A tryptophan, the largest of the amino acids, sat on a strand at the binding site of this target, a DUF3224 domain-containing protein from Pseudonocardiaceae. The binder was an antibody Fv, altered by a few substitutions at most in each variant. All structures and effects on binding described here were computed, and none was measured.

The target, possibly one domain of a longer protein: MSTNTYTMTSWDEHVVAGTDTGPRYAHAHATFTYQGVIEGTASVDYLLYYDEATGHGGQRAPGYGRIEGSVAGRSGTFVIRHDVAYSDDGISDRFTVVPGSGTGELTGLSGSGTAASASETVPYTFDYHLPERRAESANTRTRTADTP

The starting Fv: VH: EVQLQESGPSLVKPSQTLSLTCSVTGDSVKSGFQSWIRKFPGNKLEYMGYILSESYIYYHPSLKSRISITRDTSKNQHYLQLSSVTTEDTATYYCANNLLEYWGEGTLVTVSA VL: DIVLTQSPATLSVTPGDSVSLSCRASQSVDKLLHWYQQKSHESPRLLIKYANERESGIPSRFSGSGSGTDFTLSINSVETEDFGMYFCQQDLTRNKTFGGGTKLEIK

Binder residues carry H: or L: for the heavy or light chain, and unprefixed residues belong to the target. Numbering runs sequentially along each chain and follows no antibody scheme. Each variant was made from and compared with the best design so far, called the baseline.

## Variant 1: CDR-H1 and CDR-H2

Together, H:Gly32Ser, H:Ser55Thr and H:Tyr56Arg were predicted to be deleterious. In the baseline, H:Gly32 made a backbone hydrogen bond with Thr9, H:Ser55 grazed Trp11 and Glu13, and H:Tyr56 rested against Met8 and Trp11. A charged arginine may have suited that nonpolar patch poorly, but the variant had no reliable pose and no substitution could be singled out.

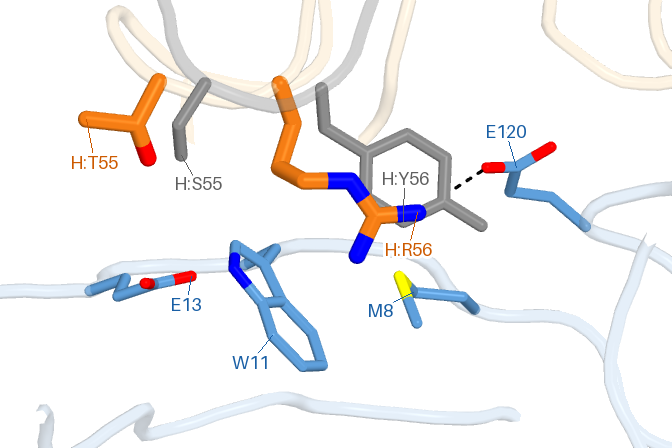
H:Tyr56Arg and H:Ser55Thr, with old side chains gray, new ones orange, and the target's Met8, Trp11, Glu13 and Glu120 blue. The close-ups each come from a single predicted structure, whose polar contacts are dashed; some don't hold up in repeat predictions, and the text doesn't count them.

## Variant 2: phenylalanine in CDR-H2

H:Ser53Phe was predicted to be strongly deleterious. The serine had only brushed Trp11, and with phenylalanine the binder could not be placed with confidence. There may have been too little room for a ring.

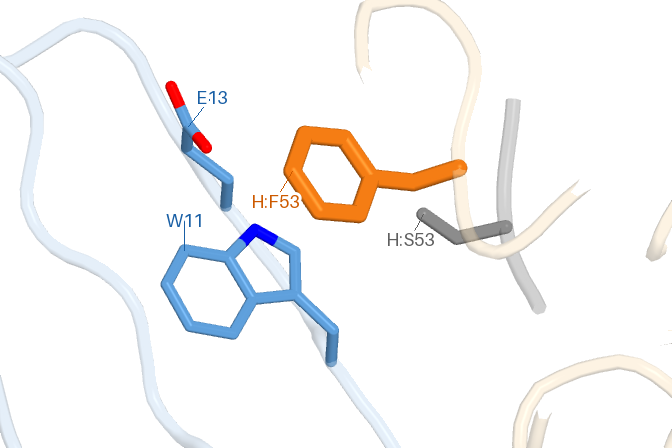
H:Ser53Phe beside Trp11 and Glu13.

## Variant 3: moving positive charges

The prediction for H:Lys30Leu, H:Phe33Arg and H:Asn98Lys was deleterious. H:Phe33 in CDR-H1 had lain against Met8 and Glu120, while H:Lys30 and the CDR-H3 residue H:Asn98 made only glancing contact. Losing the aromatic ring was a plausible cost, though no dependable structure emerged to confirm it.

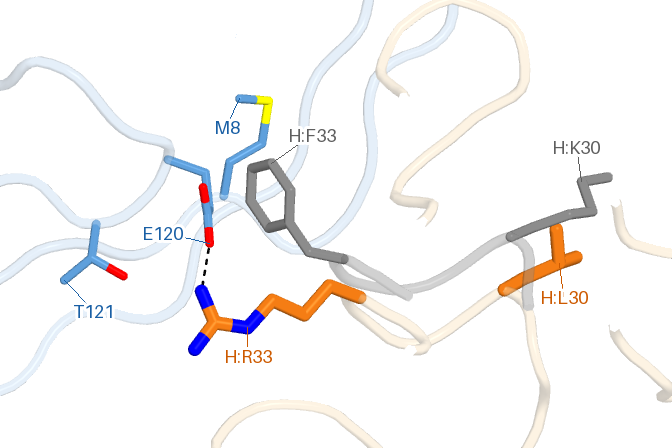
H:Phe33Arg and H:Lys30Leu with Met8, Glu120 and Thr121.

## Variant 4: proline in CDR-H2

H:Ser53Pro was predicted to be strongly deleterious, leaving the starting design as the baseline. The pose was again uncertain. Proline restricts the backbone and removes its amide hydrogen, so both replacements at this position may have disturbed the loop beside Trp11.

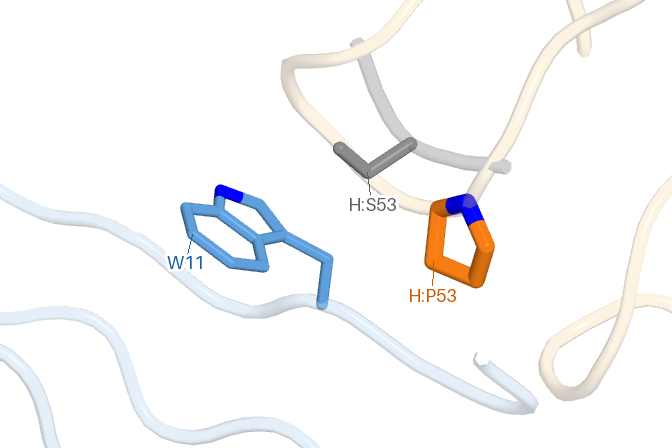
H:Ser53Pro next to Trp11.

## Variant 5: an amide in CDR-H1

H:Ser31Asn was predicted to be beneficial and was carried forward. Both side chains merely skimmed Thr9, so local contacts did not explain the gain. Elsewhere, H:Tyr50 acquired a hydrogen bond to Glu120, suggesting an indirect effect.

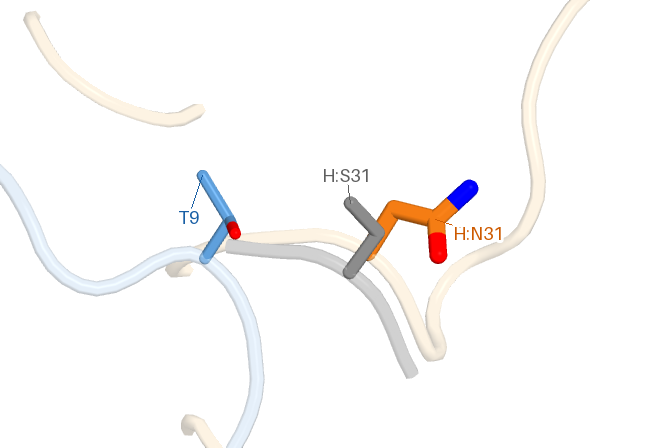
H:Ser31Asn near Thr9.

## Variant 6: three loops at once

Combining H:Gly32His, H:Leu99Asp and L:Lys31Ile was predicted to be strongly beneficial, and all three entered the baseline.

In CDR-H3, H:Leu99 had hardly reached Thr121. The aspartate hydrogen bonded to that side chain and to the backbones of Glu120 and Thr121. Carboxylates are good partners for hydroxyls and backbone amides, which may have outweighed the nearby negative charge of Glu120. In CDR-H1, where glycine had offered a backbone bond to Thr9, H:His32 lay against Thr9 and Glu120 and hydrogen bonded to the latter. L:Ile31 in CDR-L1 only grazed Thr3, as the lysine had.

The pose also shifted. The H:Phe33 backbone bonded to Glu120 and H:Ser53 to Glu13, while H:Tyr50 let go of Glu120. The heavy-chain substitutions looked the likelier contributors, but neither was tested alone.

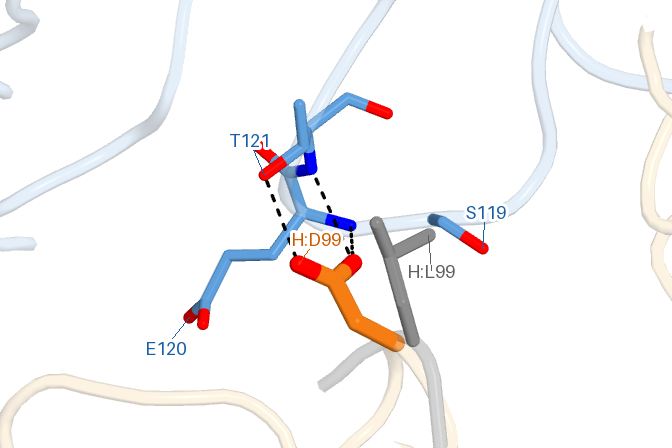
H:Leu99Asp with Ser119, Glu120 and Thr121, the old binder overlaid on the new pose.

## Variant 7: CDR-H2 and CDR-L3

The pair H:Tyr56Phe and L:Arg94Asn was predicted to be beneficial and was kept. H:Tyr56 had by now been lying against Trp11, Leu48, Tyr50 and His56. Phenylalanine left Trp11, retained the others and reached Tyr86 and Ile91, a largely hydrophobic setting that may have preferred a ring without a hydroxyl.

L:Arg94 had bonded to the Ser87 backbone and leaned on Ile91 and Ala118. The shorter asparagine bonded to the backbones of Ser87, Asp88 and Asp89 and settled against Asp89 and Gly90. Either substitution, or both, could have supplied the gain.

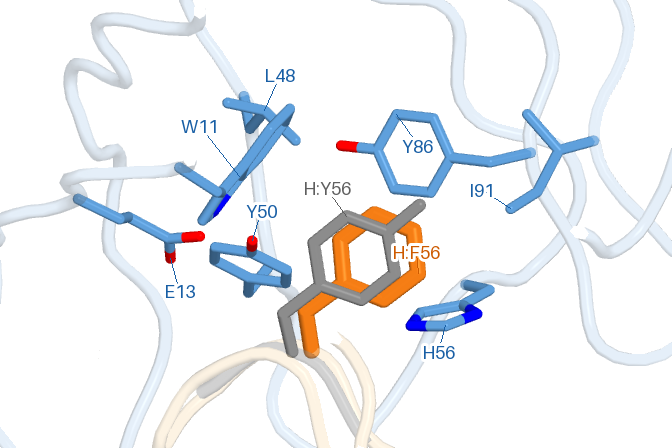
H:Tyr56Phe among Trp11, Leu48, Tyr50, His56, Tyr86 and Ile91.

## Variant 8: two smaller side chains

H:Tyr58Phe with L:Ile31Val was predicted to be neutral, so the baseline stood. The CDR-H2 ring loosened its contact with Asp88, and valine lost the isoleucine's contact with Pro123. These contacts were perhaps minor, or offset by a new bond from the H:Ile57 backbone to His56.

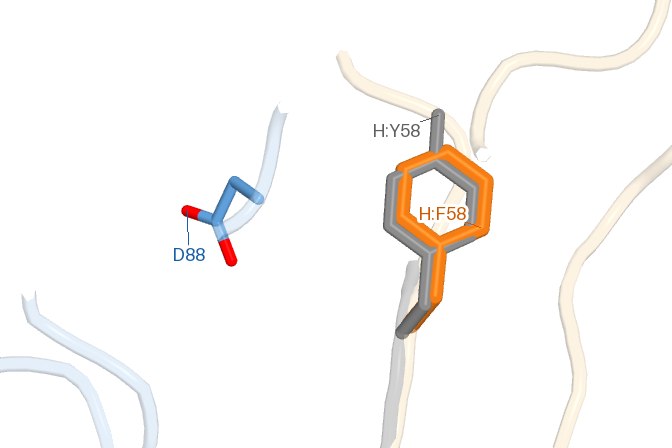
H:Tyr58Phe beside Asp88.

## Variant 9: arginine and methionine

H:Tyr50Arg and L:Leu32Met gave a neutral prediction and were not retained. In CDR-H2, arginine replaced a faint contact with Ile91 by a hydrogen bond to the Ala118 backbone. In CDR-L1, methionine covered Ser117 and Pro123 as leucine had. Losses elsewhere, including the bond from H:Asp99 to Ser119, may have cancelled any gain.

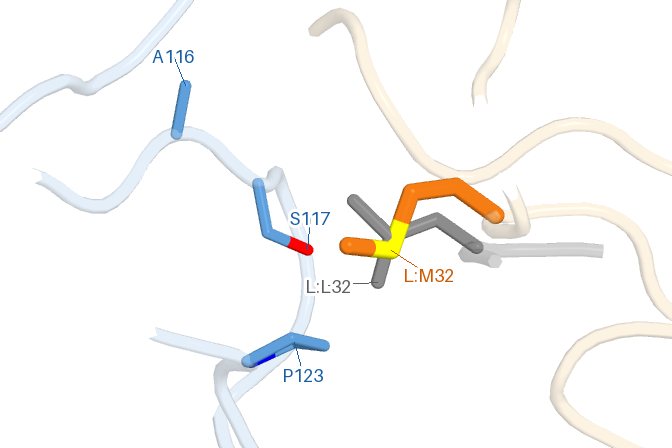
L:Leu32Met with Ala116, Ser117 and Pro123.

## Variant 10: along CDR-H2

As a set, H:Leu52Met, H:Ser55Tyr and H:Ile57Leu were predicted to be deleterious and were dropped. Methionine added Met8 to the existing Trp11 contact, and H:Leu57 met Thr54. Tyrosine spread across Val15, Asp20, Arg24 and Tyr50, exchanging the serine's hydrogen bond to Arg24 for one to Asp20.

Broader contact therefore did not improve predicted binding. The bulkier loop may have unsettled the fit, since H:Ser53 lost its packing against Glu13 and L:Asn94 against Gly90.

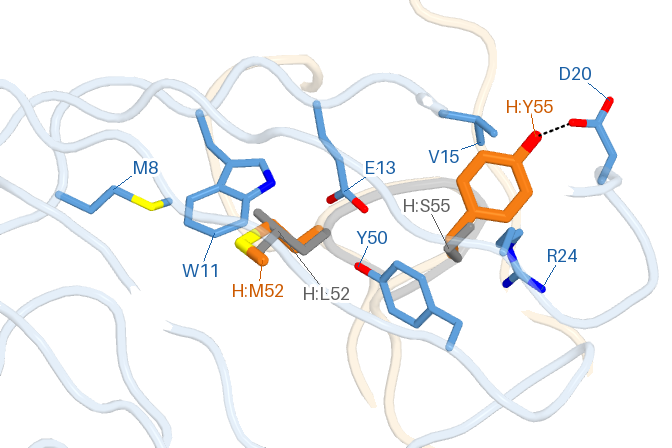
H:Ser55Tyr and H:Leu52Met with Met8, Trp11, Val15, Asp20, Arg24 and Tyr50.

## Variant 11: a methyl group in CDR-L3

L:Thr93Ser was predicted to be neutral and was not adopted. Both residues only brushed Asp89 and Ala118, so the methyl group apparently did little.

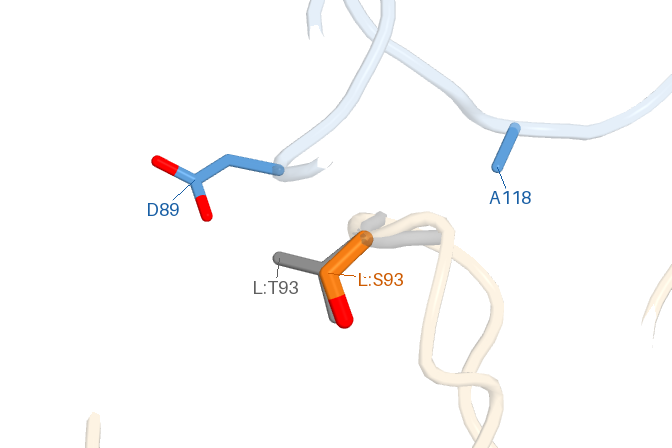
L:Thr93Ser near Asp89 and Ala118.

## Variant 12: an isomer in CDR-L1

For L:Ile31Leu the predicted effect was neutral, and isoleucine stayed. Leucine gave up Pro123 and found no lasting partner. As with valine earlier, this suggested that the contact was dispensable.

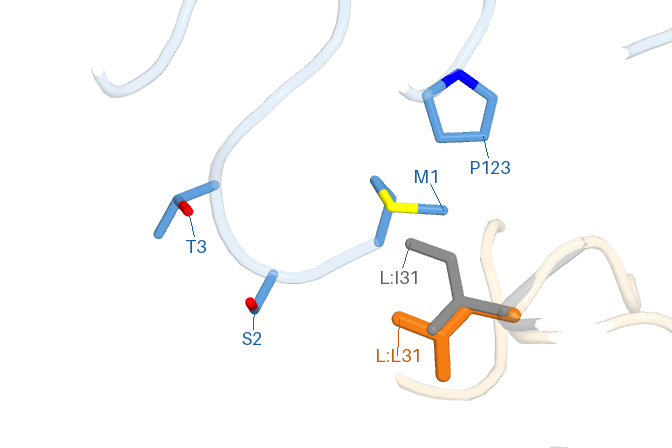
L:Ile31Leu with Met1, Ser2, Thr3 and Pro123.

## Variant 13: CDR-H1 and CDR-L3

H:Asn31Asp, L:Leu92Phe and L:Asn94Val were jointly predicted to be deleterious and were discarded. Aspartate still touched Ser10 and bonded to the Trp11 backbone, but phenylalanine lost the leucine's contact with Ala116. Valine rested on Gly90 and Ala118 without the asparagine's bonds to Ser87, Asp88 and Asp89. Losing that polar network was a likely cause, though not an isolated one.

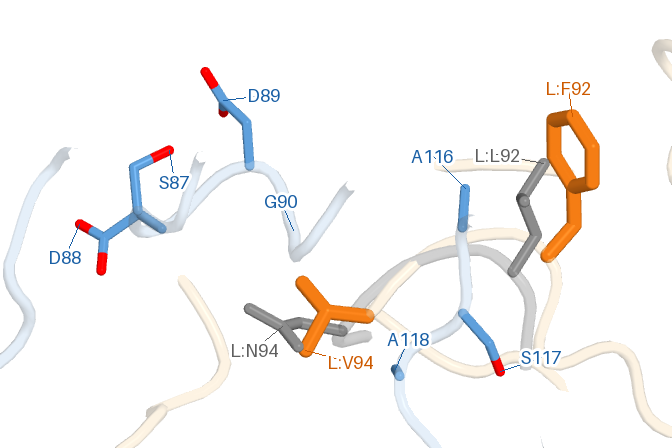
L:Asn94Val and L:Leu92Phe with Ser87 through Gly90 and Ala116 through Ala118.

## Variant 14: CDR-H1, CDR-H2 and CDR-L1

The combination of H:Asn31Leu, H:Tyr58Gln and L:Leu32Ile was predicted to be neutral, leaving the baseline unchanged. H:Leu31 lost Ser10 and Trp11, glutamine maintained contact with Asp88, and L:Ile32 kept Pro123 but not Ser117. H:His32 and H:Phe33 lost their hydrogen bonds to Glu120 while H:Asn97 gained one, possibly compensating.

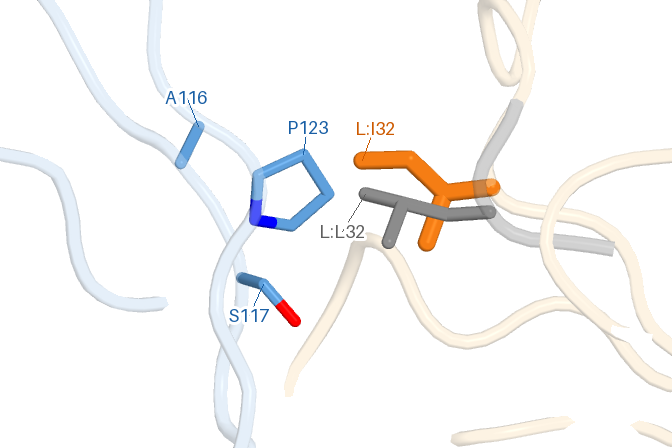
L:Leu32Ile with Ala116, Ser117 and Pro123.

## The resulting design

Variant 7 was the best overall, with a confidently modelled interface and far better predicted binding than the start. It carried H:Ser31Asn, H:Gly32His, H:Tyr56Phe, H:Leu99Asp, L:Lys31Ile and L:Arg94Asn.

Its sequence: VH: EVQLQESGPSLVKPSQTLSLTCSVTGDSVKNHFQSWIRKFPGNKLEYMGYILSESFIYYHPSLKSRISITRDTSKNQHYLQLSSVTTEDTATYYCANNDLEYWGEGTLVTVSA VL: DIVLTQSPATLSVTPGDSVSLSCRASQSVDILLHWYQQKSHESPRLLIKYANERESGIPSRFSGSGSGTDFTLSINSVETEDFGMYFCQQDLTNNKTFGGGTKLEIK

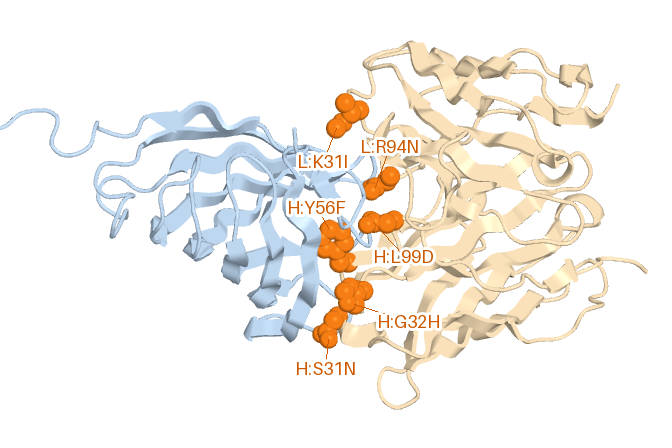
The final complex, with the target pale blue, the binder pale orange and side chains that differ from the start as orange spheres.

## What this target wanted

The predictions favored polar partners for Ser119 through Thr121, supplied by H:Asp99 and H:His32 with support from L:Asp91. They also favored a nonpolar ring, H:Phe56, against Leu48, Tyr50, Tyr86 and Ile91, and a short amide, L:Asn94, against the backbone of Ser87 through Asp89. These substitutions arrived in groups, so their individual roles remained inferences. H:Asn31 helped on its own, although a later combination replaced it without net cost.

The clearest things to avoid were phenylalanine and proline in place of the small H:Ser53, both tested in the starting design. Combinations that put arginine at H:33 or H:56, tyrosine at H:55 or valine at L:94 were also disfavored. Conservative substitutions at L:31, L:32, L:93 and H:58 were tolerated, but brought no predicted gain.